# Reshaping a minibinder against Symbiodinium PP5

We begin with a 67-residue minibinder whose three helices and an acidic loop lie against a largely helical surface of the PP5 protein from Symbiodinium.

Here is the target, possibly a single domain of that protein: MAEAERVRQQGNMAVKAGHWREAIEFYTQALGLVGMHTGCREHALILGNRCHCYMRLGRHGDARADAERAVEVDPTYTKGLYRLALCQKELSDLAGAWESATRAAALEPTNPEISVLQATIARLEG

And here is the starting binder: QLSPREELLVLVFEDIPDLDDTEPGRELDRVIDRFLREFGSLSEEEFRARRREFEDAWDEYLEYIEQ

In silico complex, binder last:
Amino acid sequence: MAEAERVRQQGNMAVKAGHWREAIEFYTQALGLVGMHTGCREHALILGNRCHCYMRLGRHGDARADAERAVEVDPTYTKGLYRLALCQKELSDLAGAWESATRAAALEPTNPEISVLQATIARLEG
Amino acid sequence: QLSPREELLVLVFEDIPDLDDTEPGRELDRVIDRFLREFGSLSEEEFRARRREFEDAWDEYLEYIEQ
Repeated sequence: MAEAERVRQQGNMAVKAGHWREAIEFYTQALGLVGMHTGCREHALILGNRCHCYMRLGRHGDARADAERAVEVDPTYTKGLYRLALCQKELSDLAGAWESATRAAALEPTNPEISVLQATIARLEG
Repeated sequence: QLSPREELLVLVFEDIPDLDDTEPGRELDRVIDRFLREFGSLSEEEFRARRREFEDAWDEYLEYIEQ
């Protein structure tokens, strides 16, 4: 767990630098290190971080897979739900995007980024 | 076109990774949470103060994990 945290931190530094491919490599290594603890909050957060990196590279299918798994591991992970909604929107799954964004809004009702996303999805559906 | 406040909002919510459970990581989370709560009510001077707080907390986190 401590080794996985250190590798995850290396991913965080790569994200700050805009080195998305490097960040993915570090987060993937960290996921391997948490292997037998795959149902924990830390696992979900690493998946959410890797999802964001995939989004920045335009790899929306890979991003969605990570976000779906992250939310499955921790259904109260607001940013994971938000990222899942973004992935679903980019993949034209607007019904799924609405459901995911609405779940995120229920967890953080005052978050303006989630409200903006919901409005965007509603506009695209109508 | 995004205002400076909206640009910071996007950065803190979308671009900052979910951090580990370290003291600097928890402090950055607190700073971000405060900004999100206050987003619509900050004066220009208050916004500049909150941006400085975020920048300092982010730098402190990065310095901590580089050790």

The binder's first helix sets L9, F13 and E14 against the target around Y82, P112 and E113. In the following loop, D18 reaches the target's K79 and R83. The second helix touches target P112, and the third lies along target Q9, N12, M13 and K16.

Every structure and outcome we discuss is computed, so experiments might tell a different story. Each step makes a replacement in the best design so far, which we call the parent.

## 1. I16M

Let's start in the binder's loop with I16M. The isoleucine's backbone hydrogen-bonds to target K79. The replacement is predicted to render the binder more potent, so we carry it forward. M16 keeps that bond and adds a backbone bond to target R83, suggesting that methionine helps by letting the loop settle differently.

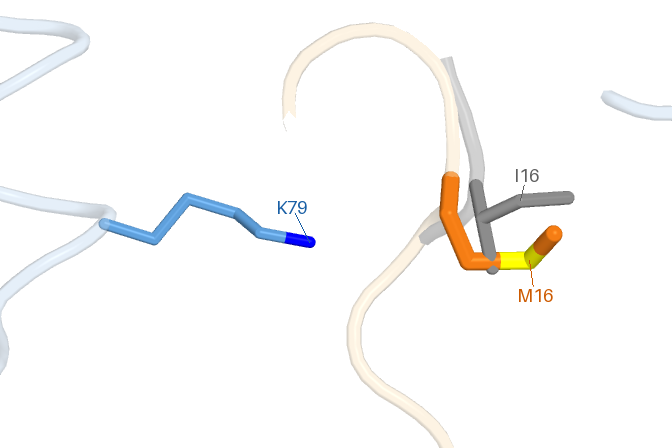
I16M beside target K79, with the old side chain gray, the new one orange and the target's residues blue. In every panel, a dashed line is a polar contact in that particular model; the text goes by what most predictions agree on, which may be fewer bonds.

## 2. F39Y

On the second helix, F39Y adds a hydroxyl to a ring that rests against target P112. The prediction is a regression from the parent, and F39 stays. Tyrosine still meets P112, and binder E14 gains a backbone hydrogen bond to target H52, so the contacts don't explain the loss.

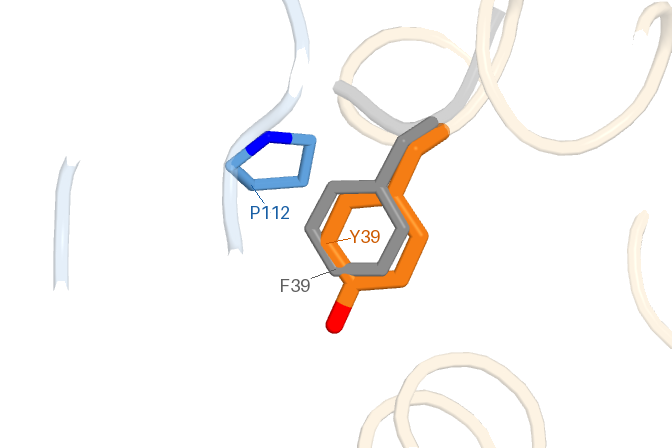
F39Y beside target P112.

## 3. I65V

On the third helix, I65V shortens a side chain lying against target Q9 and M13. Given this replacement, we would expect greatly diminished binding, so we keep isoleucine. Valine touches the same residues, but with one carbon fewer it may fill the space less snugly.

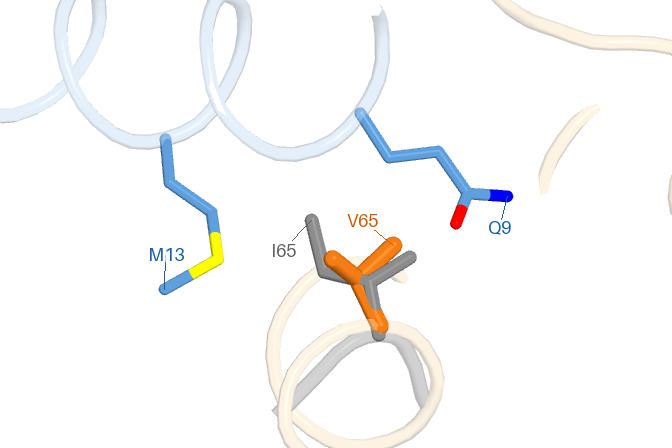
I65V with target Q9 and M13.

## 4. E14Y

Now consider E14Y, in the first helix. The glutamate hydrogen-bonds to target Y82, leans on Y82 and L86, and bonds through its backbone to R83, while sitting near the target's like-charged E113. In the prediction, the variant badly underperforms the parent and is dropped.

Tyrosine retains only the L86 contact. Elsewhere, binder D15 gains a backbone bond to target H52, and binder D59 a salt bridge to target K16. Apparently neither these gains nor the removal of a like charge makes up for what is lost.

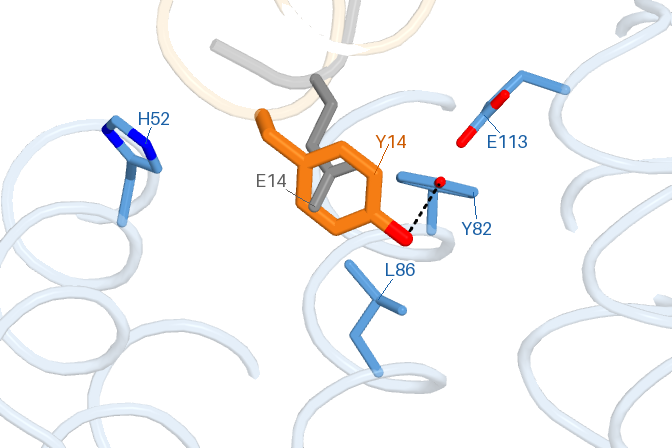
E14Y among target H52, Y82, L86 and E113.

## 5. W58S

W58S puts a small serine in the third helix, where tryptophan presses against target K16. This renders the binder more potent in the prediction, and it becomes our parent. Serine only grazes K16, and binder E14 loses its backbone bond to target R83. Perhaps the bulky ring was crowding the lysine, though the contacts alone don't account for the gain.

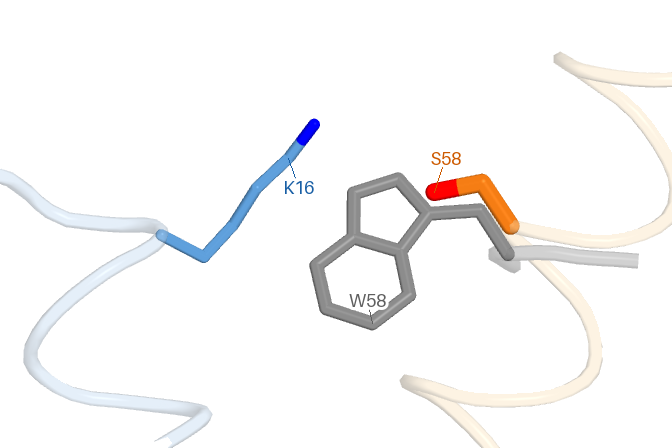
W58S beside target K16.

## 6. E14G

E14G removes the binder side chain that hydrogen-bonds to target Y82 and touches L86. The computed result is a steep regression, so the parent stands. No reliable bound arrangement emerges. Glycine cannot supply those contacts, and its flexibility probably loosens the helix too.

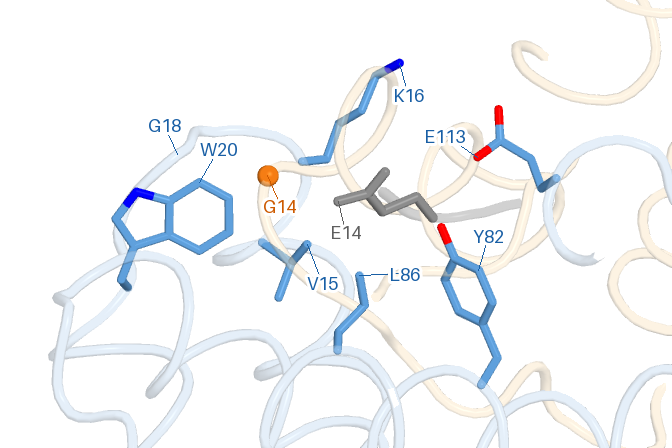
E14G laid onto the parent's pose, with target residues including Y82, L86 and E113.

## 7. I65V

With serine now at binder position 58, we revisit I65V, where isoleucine still meets target Q9 and M13. Expected binding is again sharply diminished, and I65 stays. Valine keeps both neighbours, but binder E14 loses its hydrogen bond to target Y82 and its contact with L86. A small packing change may shift how the whole binder sits.

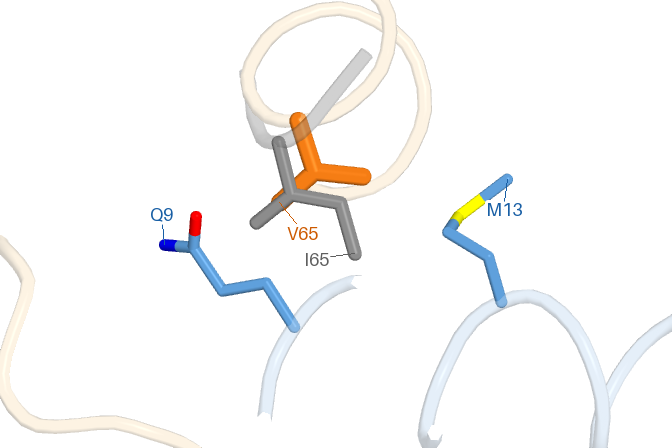
I65V next to target Q9 and M13.

## 8. D18N

Back in the loop, D18N swaps an acid for its neutral amide. The aspartate forms a salt bridge with target R83, hydrogen-bonds to Y77, and nestles against L45 and Y77, while its backbone bonds to target R8 and N49.

The variant is predicted to fall far short of the parent, so we discard it. It cannot be placed on the target with confidence. Because asparagine is nearly the same size, the negative charge is probably what this basic patch needs.

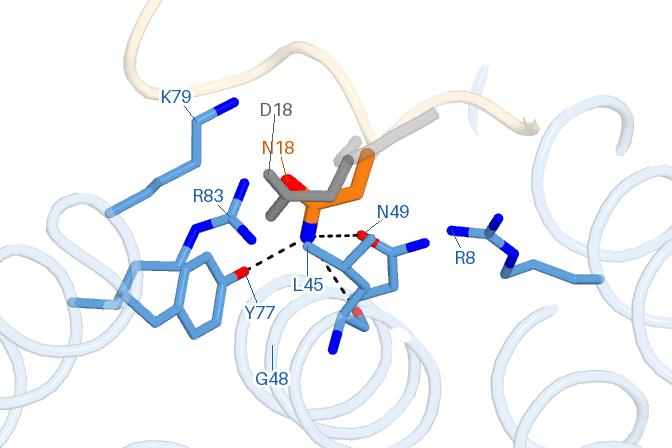
D18N among target residues including R8, L45, N49, Y77, K79 and R83.

## 9. E14P

E14P puts proline in place of the glutamate facing target Y82 and L86. This is predicted to render the binder far less potent, and we keep E14. The binding geometry becomes uncertain. Proline cannot reproduce the side-chain bond to Y82, and it may also distort the helix.

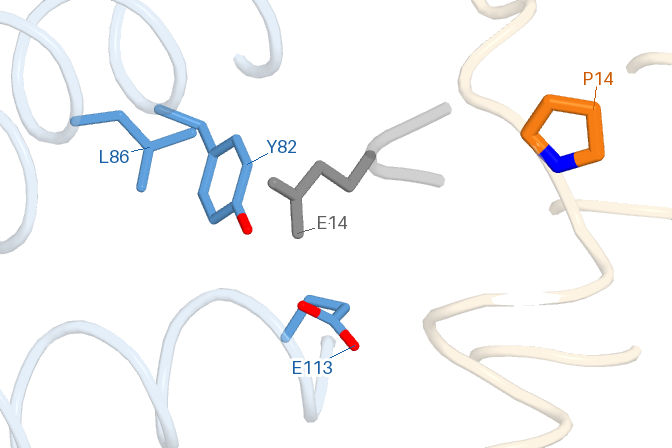
E14P laid onto the parent's pose, near target Y82, L86 and E113.

## 10. L9Y

Earlier in that helix, L9Y replaces a leucine tucked against target P112 and E113. We get a large predicted regression, so leucine remains. With no trustworthy pose to inspect, we can only suppose that the longer, rigid ring fits this spot poorly.

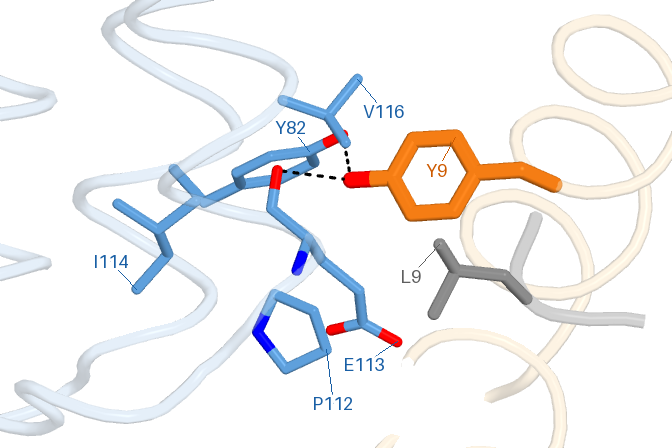
L9Y with target Y82, P112, E113, I114 and V116.

## 11. L62Y

L62Y makes the same exchange on the third helix, where leucine contacts target K16. Given this replacement, we would expect improved binding, and we adopt it. Tyrosine has the same partner, but its flat ring may offer a broader surface to the lysine's long side chain.

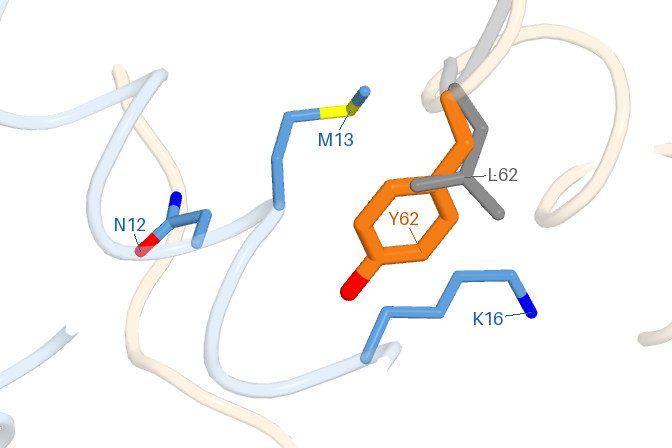
L62Y with target N12, M13 and K16.

## 12. E14M

E14M offers a flexible, uncharged side chain where glutamate meets target Y82 and L86, close to E113. The variant underperforms the parent in the prediction and is set aside.

Methionine touches Y82 without hydrogen-bonding to it, leaves L86, and makes a backbone bond to target R83. Binder D18 gains a salt bridge to target K79, and binder Y62 reaches target M13, while binder F13 loses its backbone bond to K79. As with the other replacements here, giving up glutamate's bond to Y82 is a likely cost.

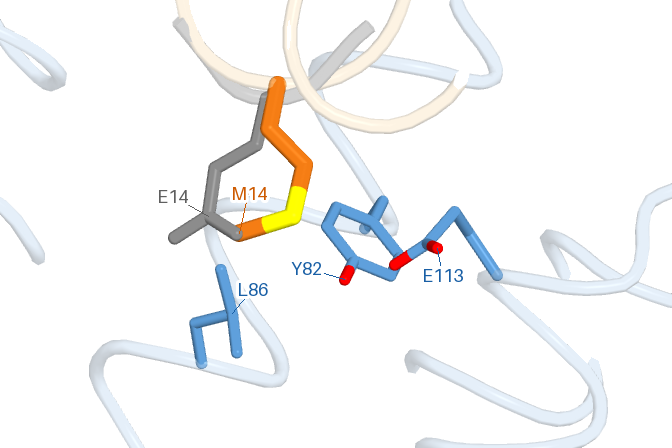
E14M beside target Y82, L86 and E113.

## 13. D15W

Next door, D15W replaces an aspartate that forms a salt bridge with target R56. The binder is modelled as less potent, so D15 stays. Tryptophan lies against target W20 and R56, and binder Y62 picks up target M13. The added packing seems to be worth less than the charge pair.

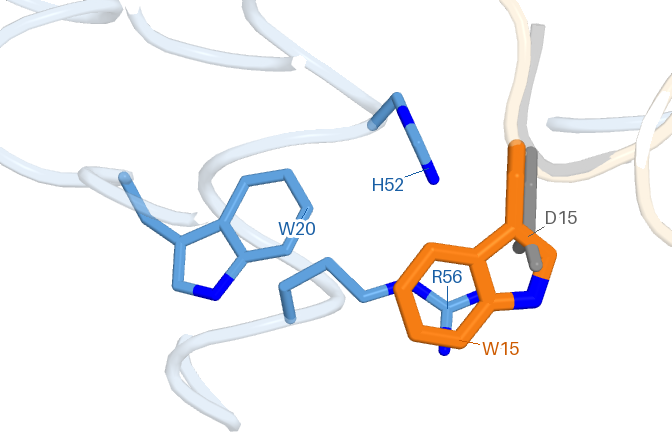
D15W with target W20, H52 and R56.

## 14. S58D

S58D introduces an acid where the binder's serine just brushes target K16. The prediction is a major regression, and we retain serine. You might have pictured a salt bridge, but no dependable complex emerges to show one. Aspartate may destabilize the helix or repel the binder's neighbouring D59.

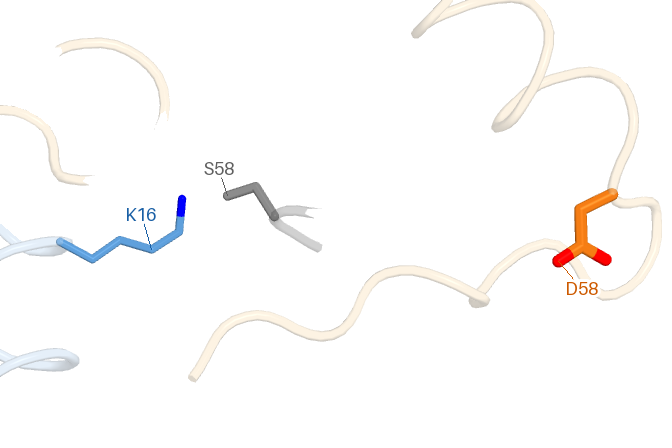
S58D laid onto the parent's pose, beside target K16.

## 15. V12I

V12I enlarges a first-helix valine that scarcely reaches target K79. Expected binding is diminished, so valine stays. Isoleucine makes equally little contact, leaving the loss unexplained.

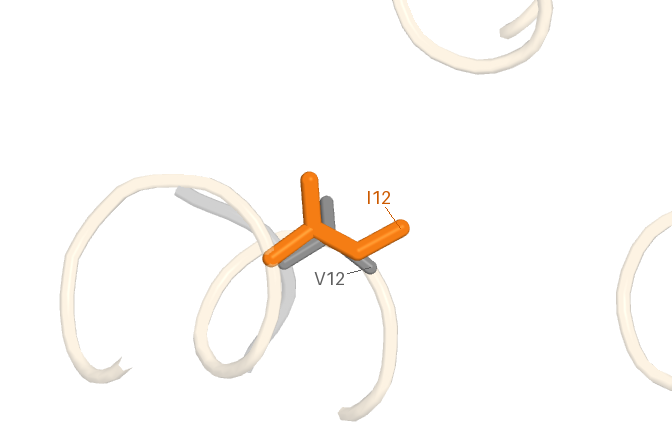
V12I, with no target residue close enough to be drawn.

## 16. F39Y

We return to F39Y, now in a parent carrying S58 and Y62, with phenylalanine still against target P112. The variant roughly matches the parent in predicted binding, and the parent stays. Tyrosine preserves the contact. The hydroxyl's cost seems to depend on the surrounding design, but in neither setting does it help.

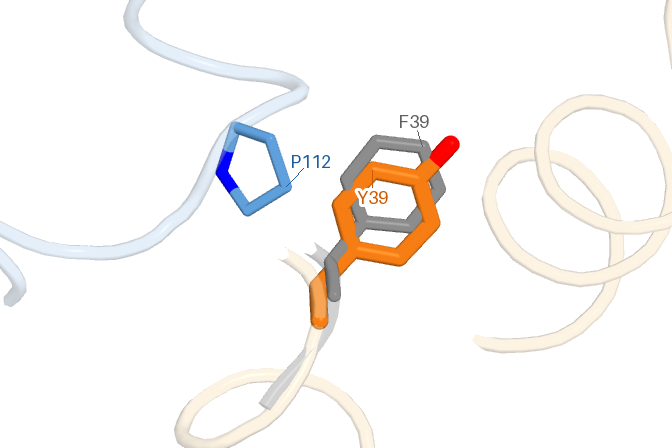
F39Y next to target P112.

## What this target wants

The best design combines I16M, W58S and L62Y, and is predicted to bind far better than the start, in a confidently modelled pose.

Here is its sequence: QLSPREELLVLVFEDMPDLDDTEPGRELDRVIDRFLREFGSLSEEEFRARRREFEDASDEYYEYIEQ

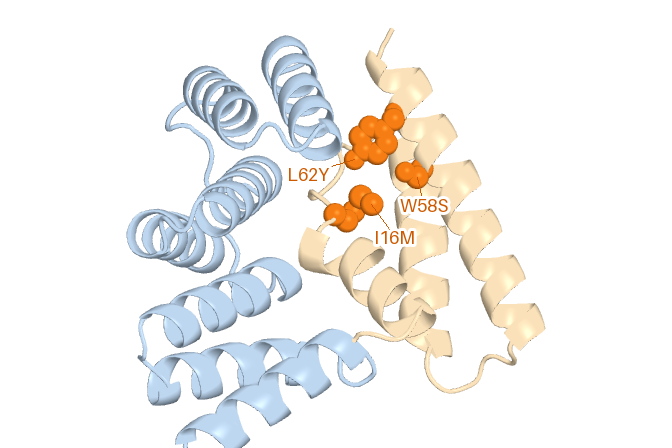
The final complex, with the target pale blue, the binder pale orange, and the side chains from I16M, W58S and L62Y as orange spheres.

So what should you take away? The predictions favor keeping the binder's acids where they have specific partners: D18 with target R83 and Y77, D15 with target R56, and E14 with target Y82, despite the nearby like charge. They favor well-fitted aliphatic side chains at binder L9 and I65, and methionine at loop position 16. Facing target K16, they prefer a small, neutral serine at 58 and an aromatic tyrosine at 62. Binder F13, P17 and Y61 also line the interface, though no step tests them.

The same predictions argue against trading those acids for neutral side chains, enlarging binder L9 or V12, shortening I65, or placing aspartate at 58. At binder position 39, phenylalanine appears to be enough.